# Working Around a Tryptophan: Editing a Minibinder for an ABM Domain Protein

A single tryptophan, on a helix of the target, is the landmark of this site. The target is the ABM domain-containing protein from Fonsecaea, and the binder is a 76-residue minibinder built from helices. Everything here, structures and outcomes alike, was calculated by computer, and nothing was measured in a lab.

Target sequence: MSSSSRVPDRFMIHVNLYFAPEHVPVALEACKTLFEEIWKDPRVDFCQIVQDANEPGTIRIQEAWNASRQYLEEVQIHKSYYGPYLKATEHLWIKPRESHVSLVQNHFWM

Starting design: SKEEAEKLFKKIKKRLIKDLYKAIKNGKDSLSDLGNVFMKYYNETMRAFPADVDLALEYARELKRVVLKIYDEAKQ

A model of the two together, with the target as the first chain:
Amino acid sequence: MSSSSRVPDRFMIHVNLYFAPEHVPVALEACKTLFEEIWKDPRVDFCQIVQDANEPGTIRIQEAWNASRQYLEEVQIHKSYYGPYLKATEHLWIKPRESHVSLVQNHFWM
Amino acid sequence: SKEEAEKLFKKIKKRLIKDLYKAIKNGKDSLSDLGNVFMKYYNETMRAFPADVDLALEYARELKRVVLKIYDEAKQ
């Protein structure tokens, strides 16, 4: 199919962070600080931080962006406000974080 | 119609504003707290205009602007 018509520049980011349960309070505070910087960005529709219902050490983050993948890769990932978040959380990960980027298809709003 | 959409959105926005002030009155006035209130109305807006996602997104962005404005005013 031709892509000459409008194509939505929207993506979702899904992040899973894995901590020992005793470190979750510190991790959540760092995530909330990052969340407030991200949600203020006009390109962001929402950002949500949740704790897994069955794994108390697992934090899941969801972000909905009105921006291109190029913007993410060339601009957003270089934002300095990730620094404090990484400094506070990275050494506490019990296994590598997972990050998944999905293209949003508007016809799936049913 | 455009007028019907505006009327429905105005009702959604009014309920959001009421819930934001209610949250603030109950001591839930952090940006994260108000963001949780916002999510309910973001989802409602996206469901209300299924045939016109661009319009729904424009409305949802207005809801976000309202939250940020009320948050800033409450911080004074």

The tryptophan is the target's W39. In the starting model, five binder residues rest against it: L31 and F38 from helix 2, and K64, V67 and L68 from helix 3. K64 also hydrogen-bonds to the target's backbone at W39, D41 and V44. Further along, binder residues M39 and Y42 lie on the target's F46, while M46 and V53 meet its W109. Charged pairs sit at the edge: D54 with the target's R6, and R61 with its D45.

Each round makes one or more substitutions in the best design so far. A change is kept only if the prediction improves.

## Round 1: F to Y at 38, M to Y at 46, D to S at 54, L to D at 57

What happens if F38 and M46 on helix 2 both become Y, while on helix 3 D54 becomes S and L57 becomes D?

Prediction: binding affinity decreases, and the starting design remains the best so far. Before the change, F38 lies on the target's W39, M46 on W109 and L57 on R10, while D54 pairs with R6. The model finds no dependable placement for the new version, so its contacts cannot be read. One likely cost is at 54, where serine has no charge to offer R6, but the four effects cannot be separated.

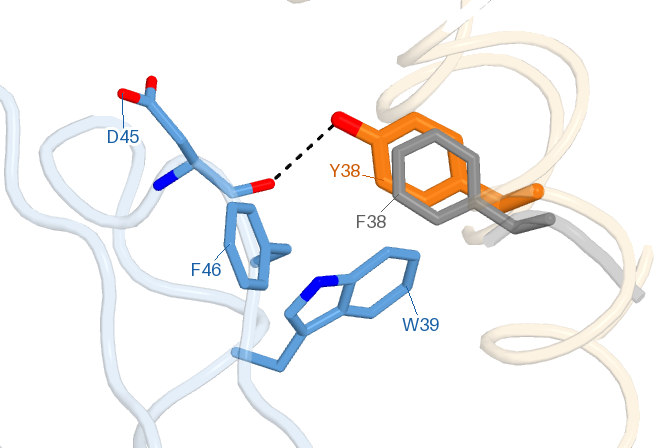
Close-up of F to Y at position 38 with the target's W39, D45 and F46; in close-ups the old side chain is gray, the new one orange and the target blue. Throughout, dashed lines are the polar contacts of just the one model drawn; the text counts only contacts that most of the models share.

## Round 2: G to Q at 35, L to F at 68

Can more side chain help at two places near W39, with G to Q at position 35 on helix 2 and L to F at position 68 on helix 3?

Prediction: the pair is expected to boost binding by a large margin, and both substitutions carry forward. G35 only grazes the target's W39. Q35 lies against W39 and C47, and its side chain hydrogen-bonds to the backbone of C47. F68 keeps L68's contact with W39 and adds K40. Y42, itself unchanged, gains a hydrogen bond to R10. The larger side chains probably cover more of the target, though the round does not show which matters more.

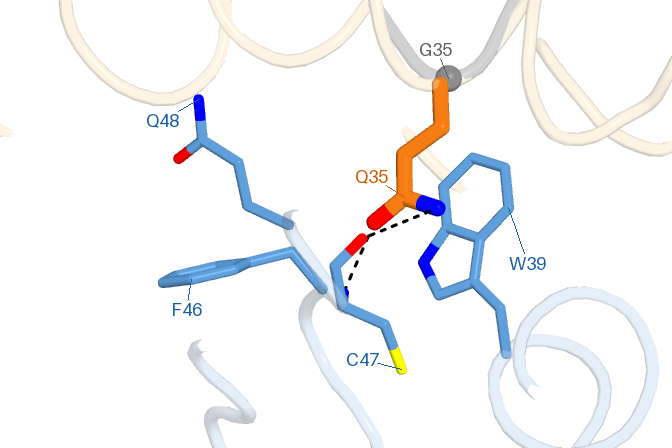
Close-up of G to Q at position 35 with the target's W39, F46, C47 and Q48.

## Round 3: L to R at 31, S to A at 32, R to M at 61, K to N at 64

How does the interface respond to L31 becoming R and S32 becoming A at the start of helix 2, with R61 becoming M and K64 becoming N on helix 3?

Prediction: a large drop in affinity, so none of the four is kept. In the best design so far, L31 covers the target's E36, W39 and K40, and S32 hydrogen-bonds to E36, partly through its own backbone. R61 pairs with D45, and K64 holds the backbone of W39, D41 and V44. The changed binder has no trustworthy modelled position. Losing R61's charge beside D45 may contribute, but this bundle cannot assign blame.

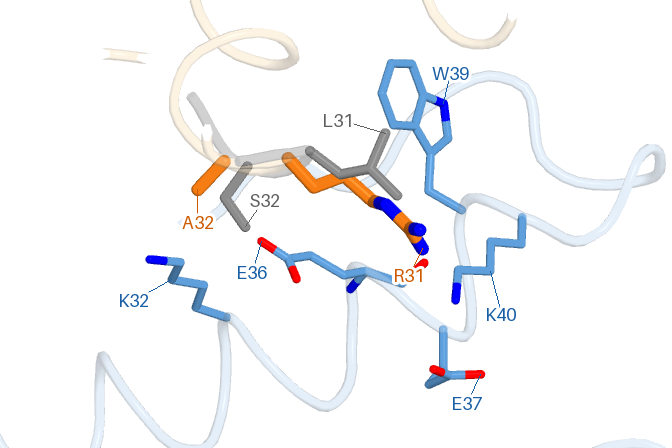
L to R at position 31 and S to A at position 32, laid onto the earlier design's pose, with the target's K32, E36, E37, W39 and K40.

## Round 4: Q to H at 35, Y to F at 42

Does it matter if Q35 becomes H and Y42 becomes F, both on helix 2?

Prediction: affinity stays about level, and the best design so far is unchanged. H35 keeps Q35's hydrogen bond to the backbone of C47 and its contacts with W39 and C47, while also reaching the target's F35 and F46. F42 still lies on F46 and adds W109, but phenylalanine has no hydroxyl, and the hydrogen bond to R10 is gone. Gains and losses may simply offset each other.

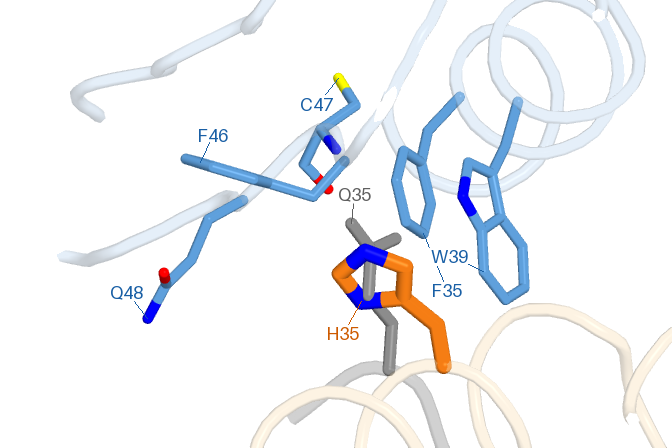
Close-up of Q to H at position 35 with the target's F35, W39, F46, C47 and Q48.

## Round 5: F to L at 38, Y to F at 42, V to I at 53, F to R at 68

What if the two phenylalanines facing W39 are both replaced, F38 by L and F68 by R, alongside Y to F at position 42 and V to I at position 53?

Prediction: this combination is expected to diminish binding severely, and it is dropped. F38 and F68 both lie on the target's W39, and F68 also covers K40. Y42 contacts R10 and F46, and V53 touches H107. Where the new side chains would settle is too uncertain to describe. A plausible problem is R68, whose positive charge would sit near the like-charged K40.

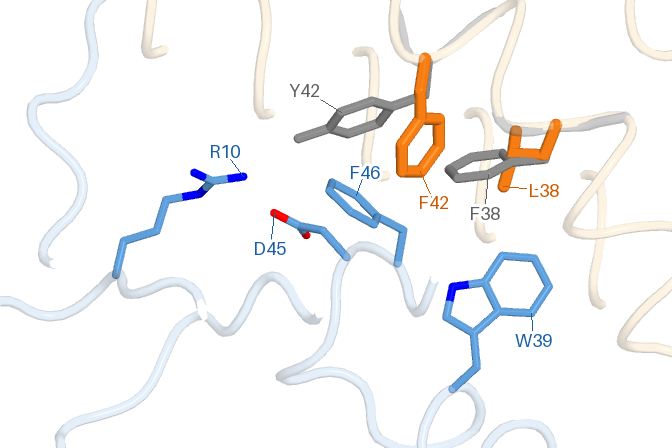
Y to F at position 42 and F to L at position 38, laid onto the earlier design's pose, with the target's R10, W39, D45 and F46.

## Round 6: Q to H at 35, P to S at 50, L to Y at 57, A to L at 74

Would H at position 35 fare differently in new company: P to S at position 50 in the loop after helix 2, and L to Y at 57 and A to L at 74 on helix 3?

Prediction: affinity increases, and all four substitutions carry forward. H35 holds the same contacts as Q35, including the backbone of C47. Y57 stays on the target's R10, as L57 did; an aromatic ring can suit a positive charge, which may help. S50 and L74 have no lasting contact with the target. Elsewhere, Y42 loses its hydrogen bond to R10 but meets D45, while R61 lets go of D45 and N66. The contacts alone do not explain the gain.

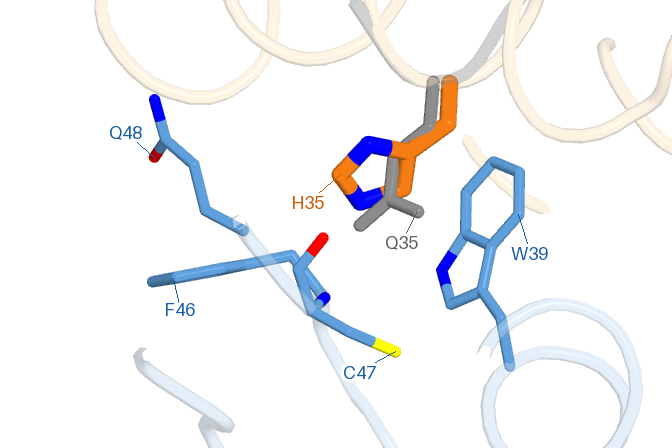
Close-up of Q to H at position 35 with the target's W39, F46, C47 and Q48.

## Round 7: F to T at 38, M to Y at 39

Can new polar contacts make up for a smaller side chain, if F38 becomes T and its helix 2 neighbor M39 becomes Y?

Prediction: no, affinity falls sharply, and the best design so far stands. T38 only brushes the target's W39, where F38 lies firmly against it. Y39 keeps F46 and gains contact and a hydrogen bond with Q48. Two salt bridges also appear, D54 with R10 and R61 with D45. Threonine is much smaller than phenylalanine, so lost cover on W39 is the likeliest reason, although the two edits were not tested apart.

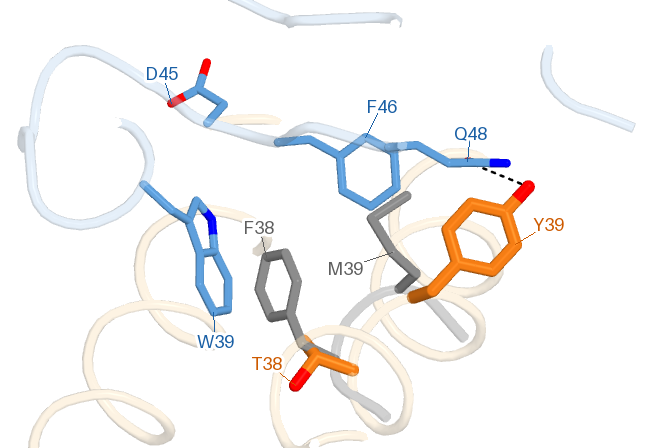
Close-up of M to Y at position 39 and F to T at position 38 with the target's W39, D45, F46 and Q48.

## Round 8: H to Y at 35

Could a larger aromatic serve at position 35 on helix 2, with H becoming Y and nothing else altered?

Prediction: this lone substitution is expected to diminish binding greatly, so H35 stays. Y35 still hydrogen-bonds to the backbone of C47 and lies on W39 and F46. It picks up the target's F35 but no longer packs against C47, and nearby S32 loses its packing on E36. Tyrosine's greater size may disturb the fit around it, though these modest shifts hardly account for so large a drop.

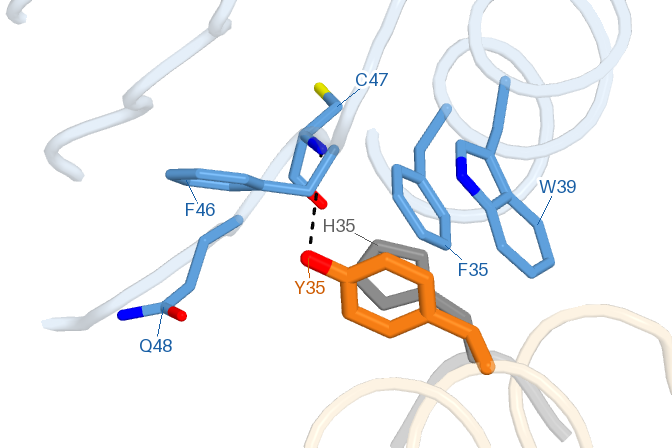
Close-up of H to Y at position 35 with the target's F35, W39, F46, C47 and Q48.

## Round 9: N to P at 43, V to F at 53, Y to L at 57, F to L at 68

What follows when N43 on helix 2 becomes P, and on helix 3 V53 becomes F while Y57 and F68 both become L?

Prediction: affinity decreases, and the changes are set aside. F53 presses on the target's N106, which V53 only skims, and R61 regains D45 and N66. L57 remains on R10. L68 keeps W39 but loses K40, as expected of a smaller side chain. Position 43 touches nothing on the target in either version, but proline often disrupts helices, which may be part of the cost.

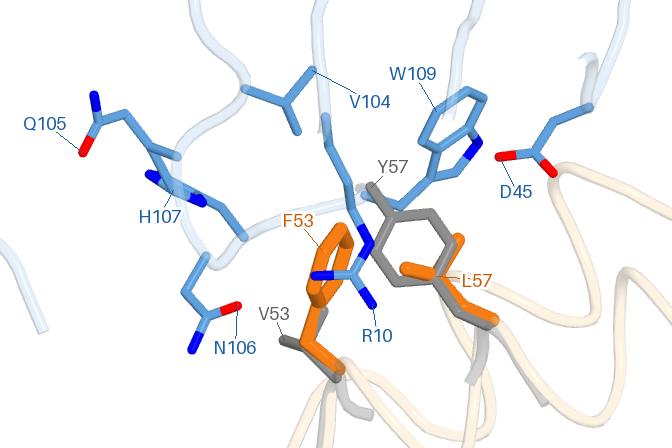
Close-up of Y to L at position 57 and V to F at position 53 with the target's R10, D45, V104, Q105, N106, H107 and W109.

## Round 10: F to K at 38, Y to A at 57, K to V at 64, F to R at 68

Can the W39 side of the interface tolerate a reshuffle of charge, with F to K at position 38 on helix 2, and Y to A at 57, K to V at 64 and F to R at 68 on helix 3?

Prediction: a steep loss of affinity, and nothing is carried forward. F38, K64 and F68 all lie on the target's W39, and Y57 lies on R10. K64 also hydrogen-bonds to the backbone of W39, D41 and V44, which valine's nonpolar side chain cannot do. That is one likely cost among four changes, and the model leaves the new arrangement unresolved.

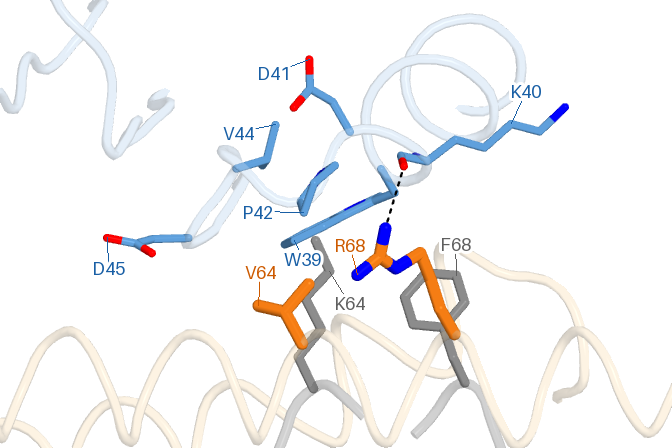
Close-up of K to V at position 64 and F to R at position 68 with the target's W39, K40, D41, P42, V44 and D45.

## Round 11: S to R at 30

What does a long, positively charged side chain do at position 30, in the loop just before helix 2, when S becomes R?

Prediction: this single substitution is expected to boost binding, and R30 joins the best design so far. S30 hardly meets the target's E36. R30 forms salt bridges with both E29 and E36, hydrogen-bonds to T33 and lies along E36. Positive charge facing two negative residues is the natural explanation.

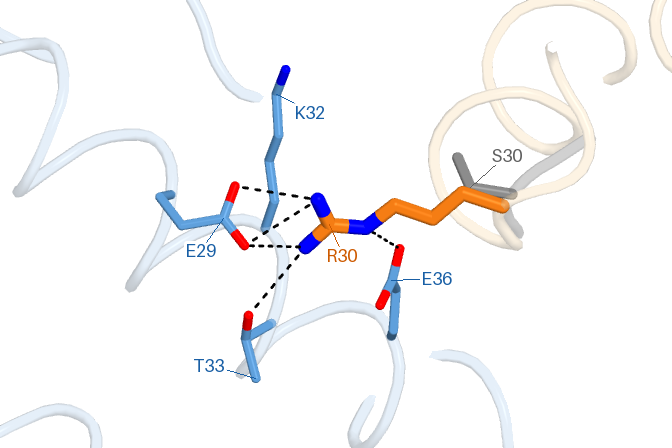
Close-up of S to R at position 30 with the target's E29, K32, T33 and E36.

## Round 12: S to A at 32, H to F at 35, F to M at 38, Y to I at 42

How much does helix 2 depend on its polar groups, if S32 becomes A, H35 becomes F, F38 becomes M and Y42 becomes I?

Prediction: affinity drops heavily, and the four are discarded. S32 hydrogen-bonds to the target's E36, and H35 to the backbone of C47. F38 covers W39, while Y42 meets D45 and F46. No reliable contacts can be given for the replacements. Phenylalanine's side chain cannot form H35's hydrogen bond, a probable loss, but its share of the damage is unknown.

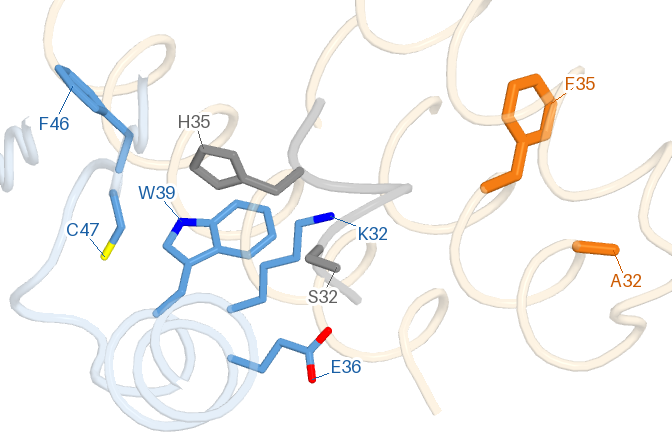
H to F at position 35 and S to A at position 32, laid onto the earlier design's pose, with the target's K32, E36, W39, F46 and C47.

## Round 13: R to I at 30, M to K at 39

What if the charge moves, with R30 in the loop becoming I and M39 on helix 2 becoming K?

Prediction: the swap is expected to diminish binding strongly, and both original residues stay. R30 pairs with the target's E29 and E36, and M39 rests on F46. The modelled placement of the new version is too unsure to interpret. Isoleucine cannot form salt bridges, and lysine brings charge to a greasy contact; either may be at fault.

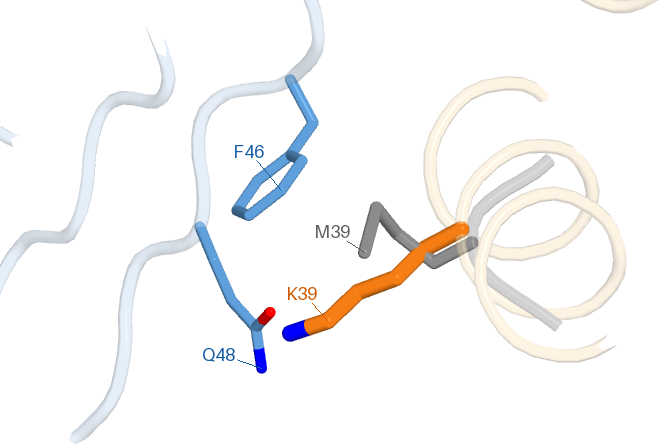
M to K at position 39, laid onto the earlier design's pose, with the target's F46 and Q48.

## Round 14: F to M at 38, K to R at 64

Are close relatives good enough, with F to M at position 38 on helix 2 and K to R at position 64 on helix 3?

Prediction: affinity decreases by a wide margin, and neither is adopted. M38 still lies on the target's W39. R64 keeps its positive charge and hydrogen-bonds to the backbone of W39 and K40, but gives up D41 and V44. Around them, L31 loses K40 and H35 loses C47, while Y42 gains a hydrogen bond to D45. Arginine's different shape may not suit the spot that lysine fills, though M38 could equally be responsible.

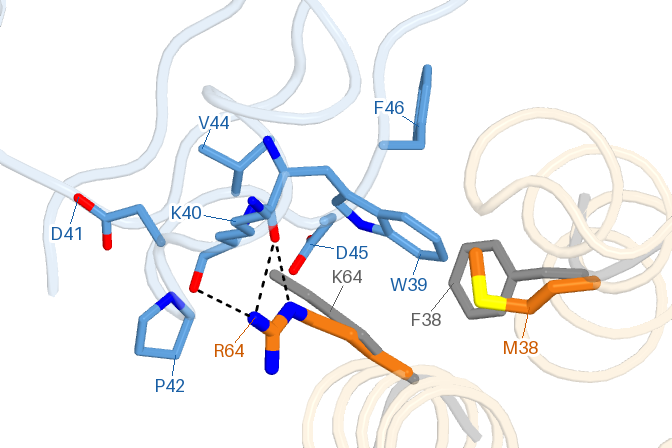
Close-up of K to R at position 64 and F to M at position 38 with the target's W39, K40, D41, P42, V44, D45 and F46.

## Round 15: N to Q at 43, D to E at 54

Does one extra carbon matter at N43 on helix 2, which becomes Q, and at D54 on helix 3, which becomes E?

Prediction: hardly any change in affinity, so the best design so far is retained. Neither position has a lasting contact with the target before or after, and each substitution preserves the chemical character of the residue. V53 loses its contact with N106, without visible consequence.

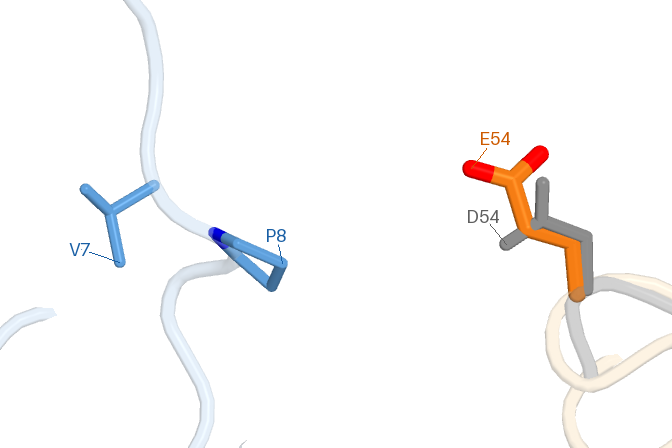
Close-up of D to E at position 54 with the target's V7 and P8.

## Round 16: R to K at 30, F to L at 38

Will another positive residue do at position 30 in the loop, with R becoming K, while F38 on helix 2 becomes L?

Prediction: affinity falls far below that of the best design so far, which keeps R30 and F38. K30 merely skirts the target's E36, and both salt bridges are gone. L38 still lies on W39. New hydrogen bonds from Y42 to D45 and from Y57 to R10 do not rescue the result. Lysine has the right charge, but its smaller charged group may engage the two glutamates less well. How much L38 adds to the loss is unclear.

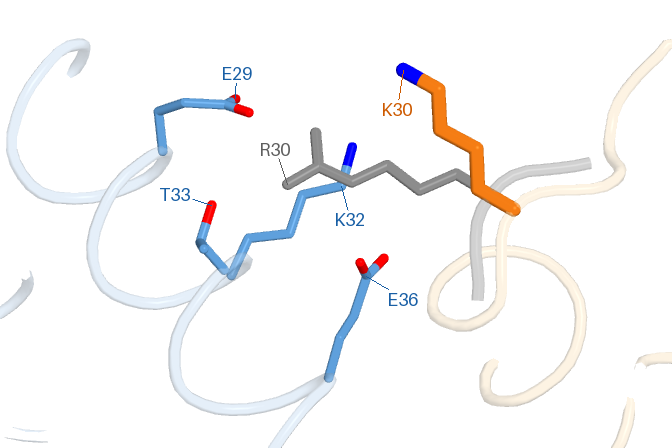
Close-up of R to K at position 30 with the target's E29, K32, T33 and E36.

## Round 17: Y to K at 21

What does a new charge do far from the target, when Y21 on helix 1 becomes K?

Prediction: affinity is essentially unmoved, and Y21 remains. Neither residue has a steady contact with the target. R30 loses its hydrogen bond to T33 and its packing on E36, yet keeps its salt bridges. A position this remote would be expected to have little direct influence.

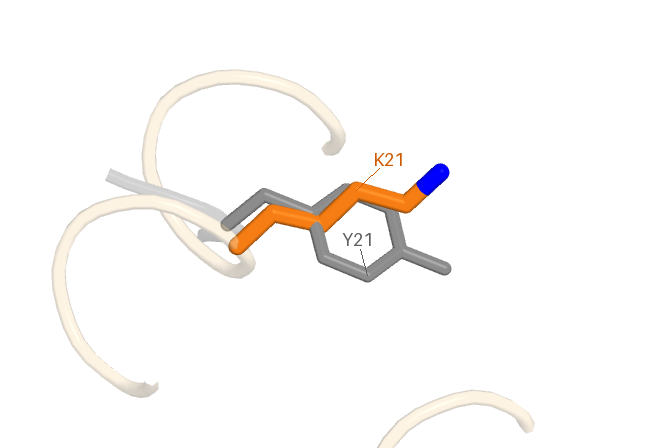
Close-up of Y to K at position 21, where no target residue is close enough to be drawn.

## Round 18: S to E at 32, S to V at 50, Y to Q at 57, V to I at 67

Can E replace S at position 32 at the start of helix 2, together with S to V at 50 in the loop, and Y to Q at 57 and V to I at 67 on helix 3?

Prediction: the set is expected to diminish binding drastically, and it is rejected. E32 swaps S32's hydrogen bonds with the target's E36 for a salt bridge with K32. R30 loses its own salt bridge with E36 and ends up near the like-charged K32. Q57 scarcely reaches R10, while I67 stays on W39 and V50 has no steady contact. Negative charge at 32 probably clashes with nearby E36, but the other edits may contribute.

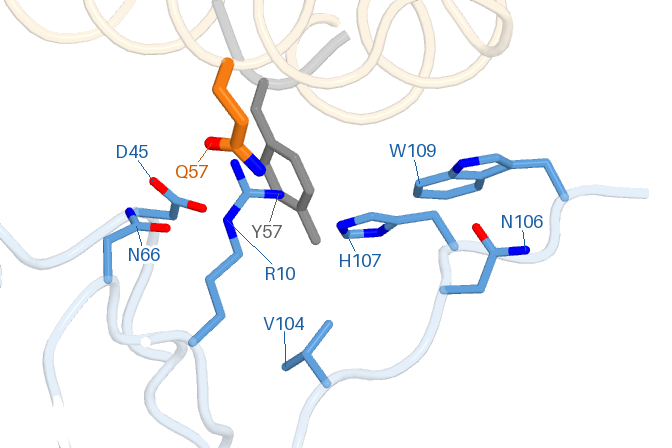
Close-up of Y to Q at position 57 with the target's R10, D45, N66, V104, N106, H107 and W109.

## Round 19: M to V at 39

Is a shorter greasy side chain enough at position 39 on helix 2, where M alone becomes V?

Prediction: affinity decreases, and M39 is kept. M39 lies against the target's F46, whereas V39 only glances off F46 and Q48. Y42 gains a hydrogen bond to D45, and R47 reaches W109, but neither makes up the difference. Valine is probably too short to cover F46.

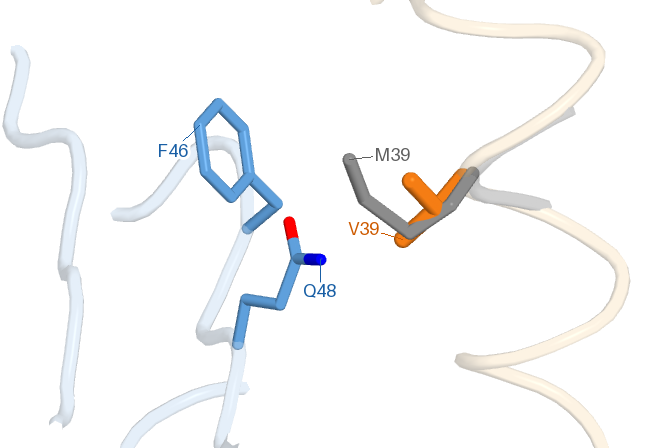
Close-up of M to V at position 39 with the target's F46 and Q48.

## The best design overall

The best design is the one reached with R30. It differs from the start by S to R at 30, G to H at 35, P to S at 50, L to Y at 57, L to F at 68 and A to L at 74. Its predicted affinity is far higher than that of the starting design, though whether it truly binds is unknown.

Final design: SKEEAEKLFKKIKKRLIKDLYKAIKNGKDRLSDLHNVFMKYYNETMRAFSADVDLAYEYARELKRVVFKIYDELKQ

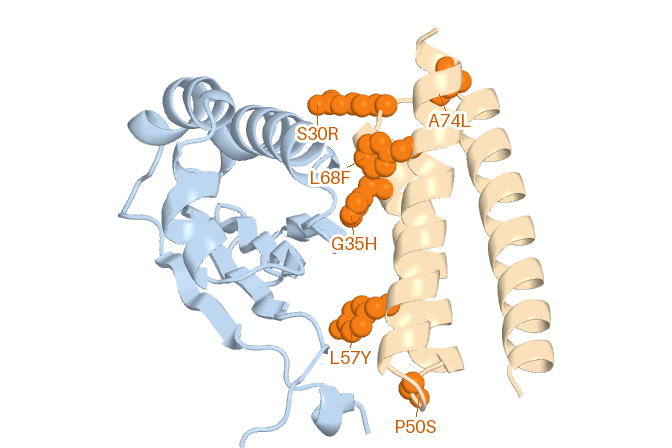
The whole final complex, with the target pale blue, the binder pale orange, and the side chains that differ from the start shown as orange spheres.

## What this target wants from a binder

The predictions favor a broad, mostly greasy cover over W39, edged with well-placed polar and charged groups. F38 is at the center. Every round that replaced it, whether with Y, L, T, K or M, lost predicted affinity. It was never changed alone, so the case is strong but not proven. At position 68, F arrived with a large gain, and rounds replacing it with L or R did worse, again always in company.

Position 35 favors a mid-sized side chain that can hydrogen-bond to the backbone of C47. Q and H both appear in improved designs, while Y, tested alone, is predicted to be much worse. Position 39 favors a long, flexible, nonpolar residue on F46: V alone falls short, and rounds with Y or K also lost ground.

Charge matters most clearly at position 30, where R alone improves the prediction by facing E29 and E36. The rounds with K or I there fared far worse, though each carried a second edit. Position 32 seems to favor a small residue that hydrogen-bonds to E36, since both A and E appeared only in failing bundles. K64 looks worth keeping for its hold on the target's backbone, as N, V and R all came with losses.

Near R10, Y57 is a reasonable choice, but its own contribution was never isolated. Positions such as 21, 43 and 54 look more forgiving, provided the change is mild: K at 21, and Q at 43 with E at 54, left the prediction level.

What to avoid, on these predictions, is trimming the cover on W39 or F46, putting positive charge beside K40, or putting negative charge beside E36. New hydrogen bonds or salt bridges elsewhere did not make up for such changes.